User: The target is a bacterial CHRD domain-containing protein.

Target sequence: MRPTLVLAMVAVTAAAMTASSATADQRDANALHETLSGYQEDPAAVSTAATGRFHVKIDDSAQEIRYELSYSSLIGTITQAHIHFGGKAQSGGVSVFLCTNLGNGPAGTQLCPAAPATITGTIRPVDVIGPNAQGIAPGQFDELVAAVNAGATYVNVHTSQFPGGEIRAQLGHSH

Starting minibinder sequence: MVTDKELQAAIDINRALTGFADSADGEIGQIAHDEGNTELAAELSKIIYDLRQSLNRLRDFIHSQ

Folding the sequences together gives this model.
């Protein structure tokens, strides 16, 4: 009779090594840091001294994206800021309102303070408004996260001088 | 043929209409989320999507100049 114990010890060792690798990859995928500039604007670059930073932490199990947006030296007065579903140099539909001064966001959307400013918030499924015609229905948080991870979203700050956006950054490591 | 002034006008038109489309997406979100009329919001979303596709085509024209 040969003991069955030898196979069990090999399986335990392999599982431990894969767990460590998965943890490291997940942390890199869940945090994003982007610098907004006018050079990234659509349809043409905007020459502005304005800059911004956008930090997000994605928590899939909690169904939350925590964010911090800062902006300074805007030429125009800030009107709104969003996450859009679109690639580099494209106009994509709005997925999330980060702030608005126009009364046009979902109920509870915060105001945009005058530059220089930093705002924070938490995006939950109820905060995802679309864009439905691009295949993200209202409330589809997992579709938004997939789009972010695919590099198919951007953050944009809109001002009175540049209603289409003054500063912009693609989200994700593939930008 | 396109002059610098004419090209700047095309850029300005694109920027203004893009800003309008972004504001409209917010109102569409209110219709779906706050008022519960998802059928109307879906129809308006299609209209705004078509506008964005036209603006993306205008961008391509601008870049070709």
């Amino acid at each position: 009779m040969r003991p069955t114990l030898v196979l069990a010890m090999v399986a335990v060792t392999a599982a431990a090594m894969t767990a460590s690798s998965a943890t490291a990859d997940q942390r890199d995928a869940n945090a994003l840091h982007e610098t907004l500039s006018g050079y990234q604007e659509d349809p043409a670059a905007v020459s502005t001294a304005a800059t911004g930073r956008f930090h997000v932490k994605i928590d899939d199990s909690a169904q939350e994206i925590r964010y911090e947006l800062s902006y300074s030296s805007l030429i125009g007065t800030i009107t709104q800021a969003h996450i859009h579903f679109g690639g580099k140099a494209q106009s994509g539909g709005v997925s999330v309102f980060l702030c608005t001064n126009l009364g046009n966001g979902p109920a509870g959307t915060q105001l945009c303070p005058a530059a220089p400013a930093t705002i924070t918030g938490t995006i939950r499924p109820v905060d995802v408004i679309g864009p439905n015609a691009q295949g993200i229905a209202p409330g589809q948080f997992d579709e938004l996260v997939a789009a972010v991870n695919a590099g198919a979203t951007y953050v944009n700050v809109h001002t009175s001088q540049f209603p289409g956006g003054e500063i912009r950054a693609q989200l994700g490591h593939s930008h | 043929m396109v002059t610098d002034k004419e090209l700047q006008a095309a850029i300005d038109i694109n920027r203004a209409l893009t800003g309008f489309a972004d504001s409209a997406d917010g109102e569409i979100g209110q219709i779906a989320h706050d008022e519960g009329n998802t059928e109307l919001a879906a129809e308006l979303s299609k209209i705004i999507y078509d506008l964005r596709q036209s603006l993306n085509r205008l961008r391509d024209f601008i870049h070709s100049q």

All structures and effects on binding discussed here come from computation, not from experiment.

What happens in the first step, p.Tyr49Trp in the binder's second helix?

Reply: The calculation is essentially indifferent, so Tyr49 stays. Either ring rests against the target's Ala133 and Gln134, and the larger indole finds no additional partner.

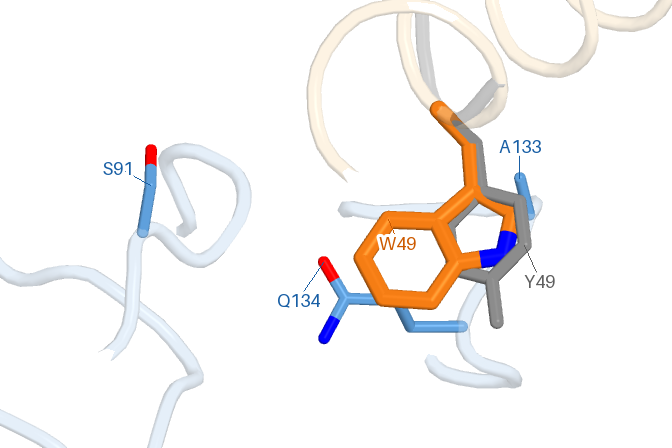
The p.Tyr49Trp edit beside target Ala133 and Gln134, with the old side chain gray, the new one orange and target residues blue. In every panel, a dashed line is a polar contact in that particular model; the description keeps to bonds found in a majority of the models.

User: What about p.Asn14His together with p.Gln30Arg, both in the first helix?

Reply: The pair is favored and becomes the best design so far. His14 keeps the asparagine's contact with target Pro43 and also reaches Asp42. Arg30, like the glutamine, hydrogen-bonds to the target backbone at Gly103 and Gly105, though it lies less closely against that loop. Elsewhere, binder Asp22 shifts from target His84 and His158 to His82 and Val94, and binder Ser23 gains a side-chain hydrogen bond to target Asn104. Since the edits arrive together, neither can take the credit alone.

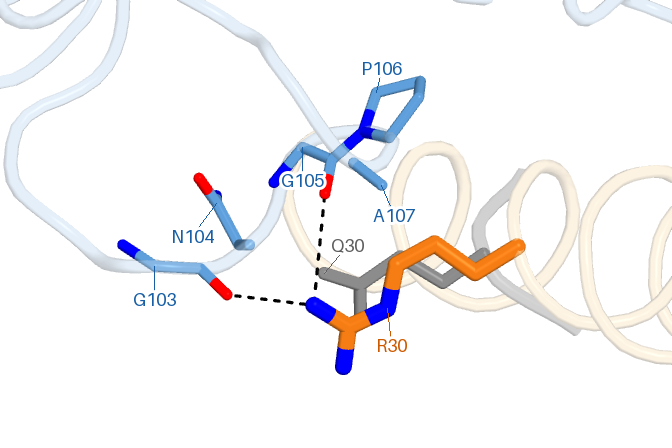
The p.Gln30Arg edit beside the target loop from Gly103 to Ala107.

User: How does that design fare with p.Arg52Asn and p.Arg59Trp in the second helix?

Reply: It is strongly disfavored, and both arginines stay. Arg52 hydrogen-bonds to target Ser91 and the Gly92 backbone, while Arg59 forms a salt bridge with target Asp42 and bonds to the Ala89 backbone. The edited binder cannot be placed reliably, so its contacts are unknown. Losing these long, charged donors is a plausible cause.

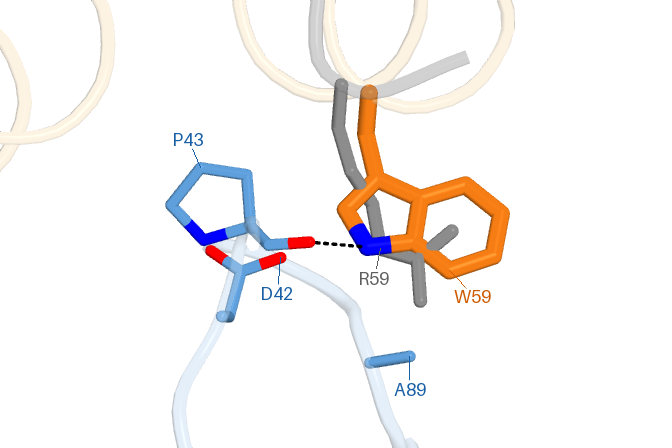
The p.Arg59Trp edit with target Asp42, Pro43 and Ala89.

User: And p.Ile11Tyr with p.Arg30Val, in the first helix?

Reply: The calculation disfavors them, so neither is kept. Tyr11 retains the isoleucine's contact with target Ala44 and adds Pro43, but binder Ile62 loses its own contact with that proline. Val30 only grazes the target loop at Asn104 to Pro106, and the arginine's hydrogen bonds disappear. That loss may matter, though the two effects cannot be separated.

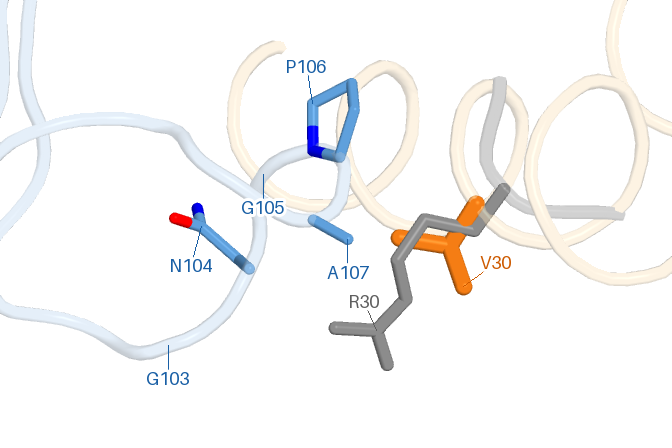
The p.Arg30Val edit with target residues Gly103 to Ala107.

User: What does p.Ser45Val do in the second helix?

Reply: This edit is heavily disfavored, and Ser45 remains. The serine hydrogen-bonds to the target backbone at Asn132 and Ala133, whereas valine merely leans on Ala133. Among other shifts, binder Ala32 loses contact with target Pro138. The site appears to need a small hydroxyl-bearing side chain that can satisfy exposed backbone groups.

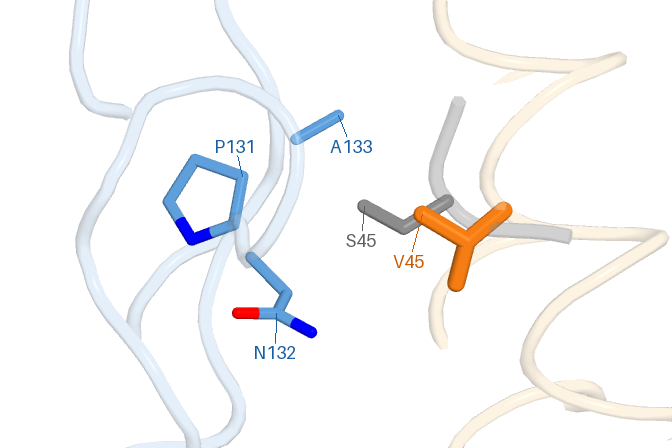
The p.Ser45Val edit near target Pro131, Asn132 and Ala133.

User: Suppose each helix takes an edit, p.Arg15Tyr and p.Arg52His?

Reply: That combination is disfavored by a wide margin and is dropped. Tyr15 still touches target Phe162 and adds Pro43, but the main-chain hydrogen bond between position 15 and target Gly164 is gone. His52 keeps a bond to target Ser91 while losing the arginine's bond to the Gly92 backbone. Either loss could contribute.

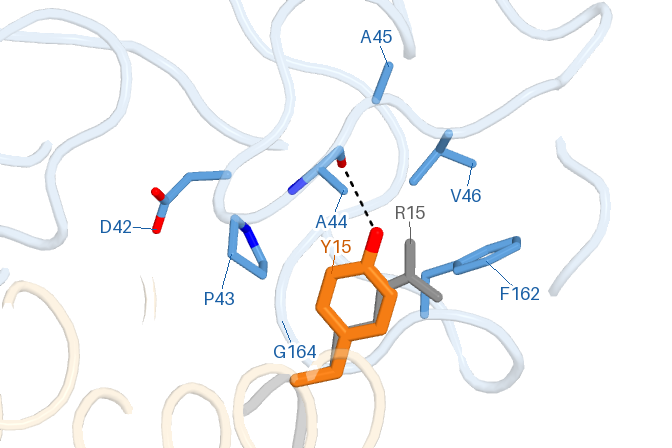
The p.Arg15Tyr edit among target Pro43, Phe162 and Gly164.

User: How about p.His14Trp?

Reply: The calculation strongly disfavors it, leaving His14 in place. Both rings contact target Asp42 and Pro43, but with tryptophan, binder Ile11 comes away from target Ala44. The bulkier ring may disturb the fit of the neighboring helical turn, although the contacts hardly explain so large a penalty.

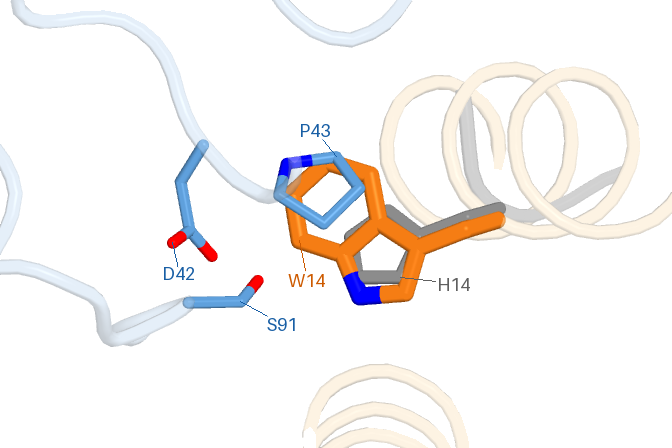
The p.His14Trp edit with target Asp42, Pro43 and Ser91.

User: What comes of p.Ser23Asp, midway along the first helix?

Reply: It comes out about level with the best design so far, which keeps Ser23. Aspartate preserves the serine's hydrogen bond to target Asn104 and adds one to Gln80. The cost of stripping water from a carboxylate may offset the added bond.

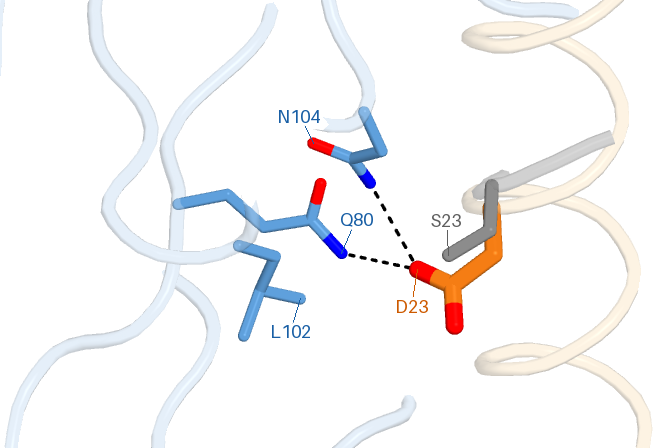
The p.Ser23Asp edit near target Gln80, Leu102 and Asn104.

User: And next door, p.Asp22Arg?

Reply: Reversing this charge is sharply disfavored, so Asp22 stays. The aspartate sits against target His82 and Val94. Arginine keeps those contacts, reaches target His158, and hydrogen-bonds to His84, Tyr154, Asn156 and the Gly164 backbone. However, binder Arg15 leaves target Phe162 and bonds to the Ala44 and Ala45 backbone, while binder Ser23 and Ser45 lose their bonds to target Asn104 and Asn132, respectively. Accommodating the long side chain seems to cost the wider interface more than it gains locally.

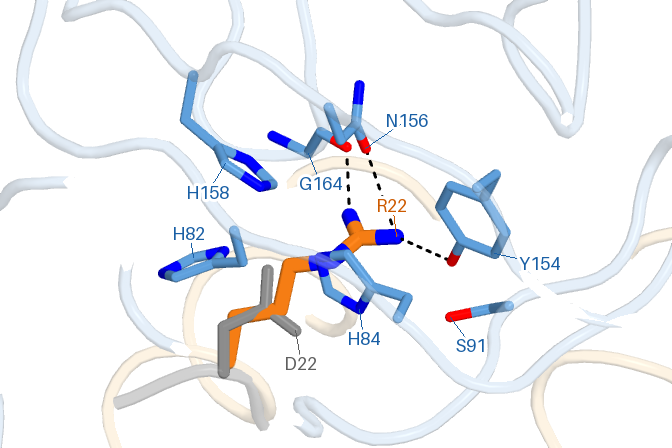
The p.Asp22Arg edit among target His82, His84, Tyr154, Asn156, His158 and Gly164.

User: What does p.Arg52His do by itself?

Reply: Alone it is disfavored, and Arg52 is retained. Histidine lies along target Ser91, Gly92 and Gly93 and bonds to Ser91, but is probably too short to make the arginine's bond to the Gly92 backbone. The penalty is smaller than when p.Arg15Tyr accompanies it, suggesting that the tyrosine does harm of its own in that pair.

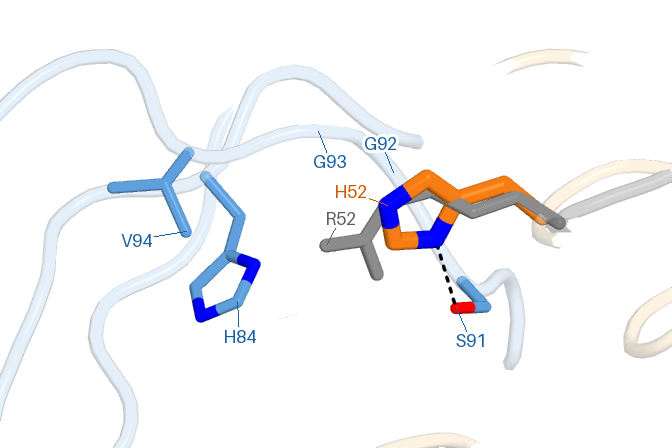
The p.Arg52His edit beside target Ser91, Gly92 and Gly93.

User: What if a step combines p.His14Met and p.Arg30Val?

Reply: The result is disfavored, and both edits are set aside. Met14 touches target Pro43 but gives up the histidine's contact with Asp42. Val30 again skims the target loop without hydrogen-bonding, and binder Ile62 again parts from target Pro43. Both steps containing Val30 fare poorly, which casts suspicion on it without isolating its effect.

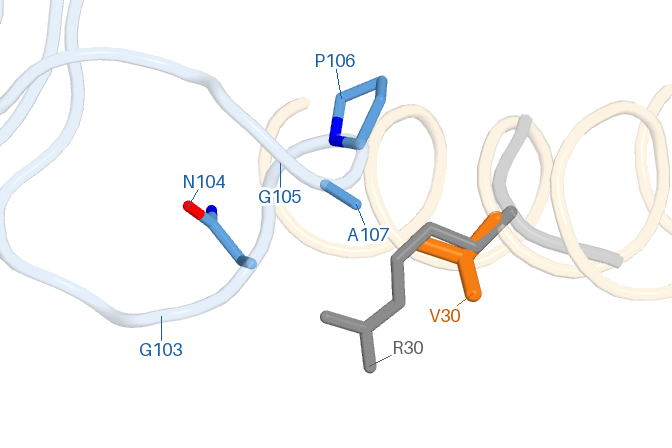
The p.Arg30Val edit alongside target Gly103, Gly105 and Pro106.

User: How does p.His33Leu fare, near the end of the first helix?

Reply: The calculation favors it, and Leu33 joins the best design so far. Where histidine touches target Val126, leucine settles against Ile129 and Pro138. Those side chains form a nonpolar patch that probably suits a branched hydrocarbon better than a polar imidazole.

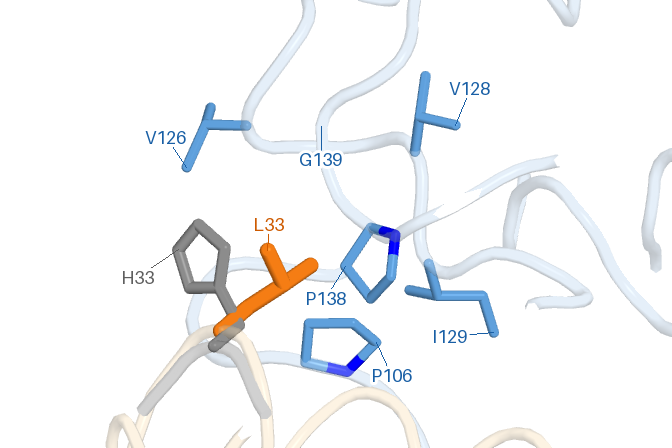
The p.His33Leu edit with target Val126, Ile129 and Pro138.

User: And p.Asp34Glu, one residue along?

Reply: This is favored too, so Glu34 is carried forward with Leu33. Both acids touch target Ala107 and hydrogen-bond to its backbone. The difference appears a helical turn away, where binder Arg30 gains a bond to the backbone of target Asn104. The extra methylene may let the helix sit more comfortably against this loop while keeping its hold on Ala107.

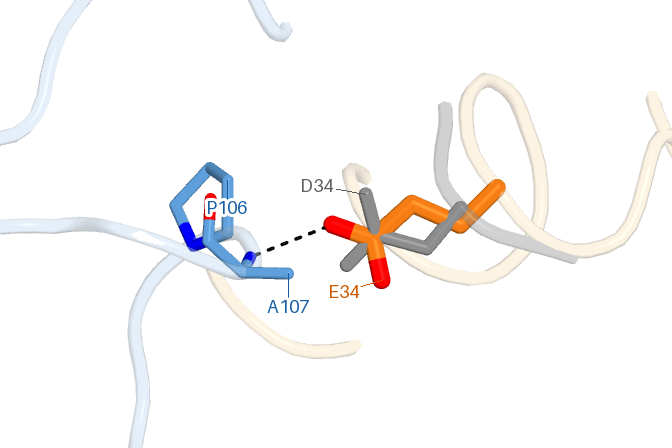
The p.Asp34Glu edit next to target Pro106 and Ala107.

User: What about p.Ile62Arg, near the binder's C-terminus?

Reply: It is disfavored against the best design so far, so Ile62 stays. Arginine exchanges nonpolar contact with target Pro43 for a hydrogen bond to that residue's backbone. Binder Arg15 now touches the proline but loses its bond to target Gly164, and binder His14 and Arg59 lose their packing against target Asp42 and Pro43, respectively. Isoleucine may help keep this cluster seated.

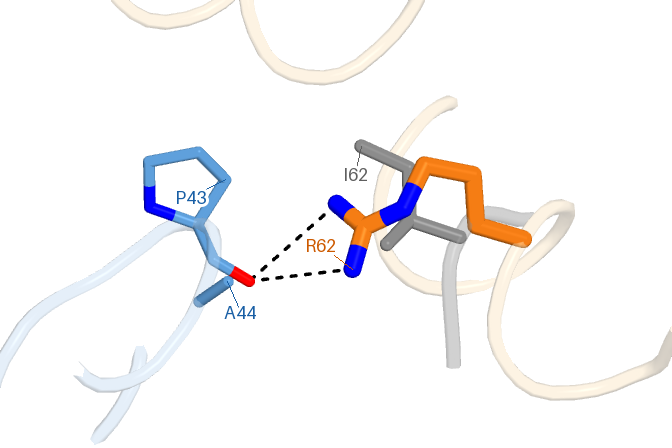
The p.Ile62Arg edit beside target Pro43 and Ala44.

User: Returning to position 49, what does p.Tyr49Phe do?

Reply: The calculation shows no real preference, and Tyr49 is kept. Phenylalanine covers target Ala133 and Gln134 just as tyrosine does, so the hydroxyl looks dispensable. Given the tryptophan result, any of these aromatic rings seems to serve.

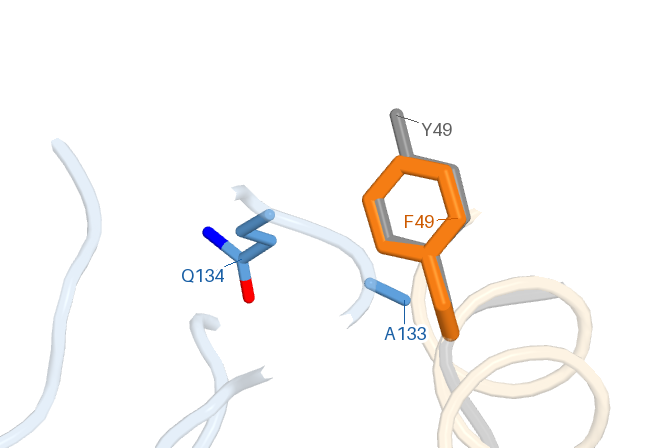
The p.Tyr49Phe edit with target Ala133 and Gln134.

User: And p.Leu55Phe, also in the second helix?

Reply: That edit is strongly disfavored, so Leu55 remains. Both side chains only brush target Ser91, and the interface contacts do not explain the result. One possibility is that the rigid ring upsets packing between the binder's own helices.

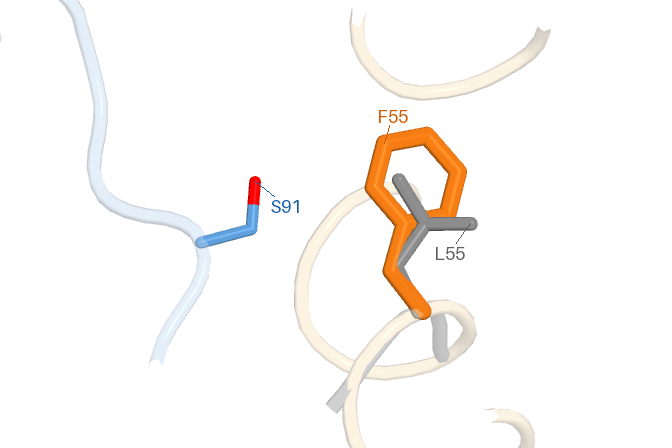
The p.Leu55Phe edit near target Ser91.

User: What is the effect of the adjacent p.Asn56Gln?

Reply: It is roughly neutral, and Asn56 stays. The longer amide moves its hydrogen bond from the backbone of target Ser91 to that of Ala89, while binder His14 loses contact with target Asp42. Trading one backbone partner for another appears to bring no net benefit.

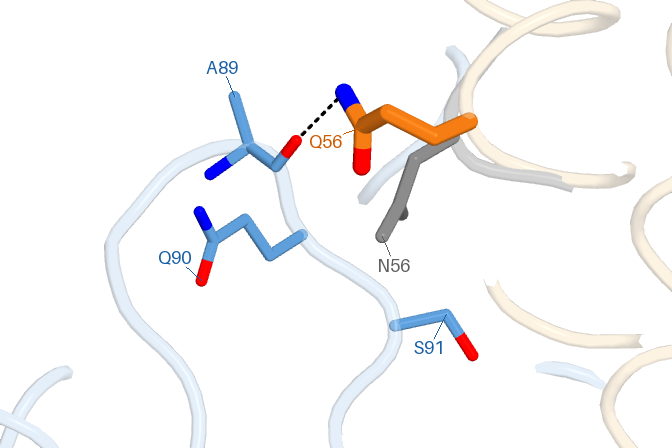
The p.Asn56Gln edit beside target Ala89, Gln90 and Ser91.

User: Which design is best overall?

Reply: It is the one carrying p.Asn14His, p.Gln30Arg, p.His33Leu and p.Asp34Glu. The calculation strongly favors it over the starting design, and its interface is predicted with confidence.

Final sequence: MVTDKELQAAIDIHRALTGFADSADGEIGRIALEEGNTELAAELSKIIYDLRQSLNRLRDFIHSQ

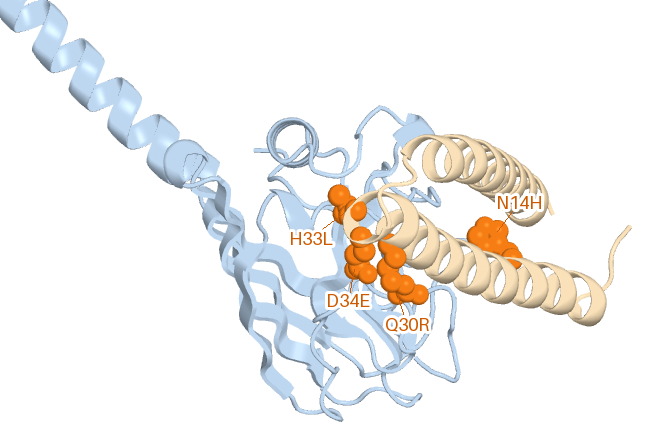
The whole final complex, with the target pale blue, the binder pale orange and the side chains that differ from the start as orange spheres.

User: What does this target want from a binder?

Reply: The predictions favor polar side chains that reach the exposed backbone of its loops. On the binder's second helix, that means a small hydroxyl at Ser45 for target Asn132 and Ala133, and the long Arg52 for target Ser91 and Gly92. Binder Arg59 pairs with target Asp42, though its contribution is never isolated. On the first helix, Arg30 and Glu34 hold the target loop from Asn104 to Ala107.

Nonpolar contact is favored at binder Leu33, against target Ile129 and Pro138, and at binder Ile62, against target Pro43. The preferred design also places the medium-sized His14 by target Asp42 and Pro43, and keeps Arg15 by target Phe162 and Gly164. There is some latitude in the binder: position 49 accepts other aromatic rings, 23 accepts aspartate and 56 accepts glutamine.

The predictions argue against tryptophan at binder position 14, phenylalanine at 55, arginine at 22 or 62, a shorter side chain at 52, and valine at 45 and probably at 30. Added hydrogen bonds are not enough to make an edit favored, especially when contacts elsewhere are given up to make them.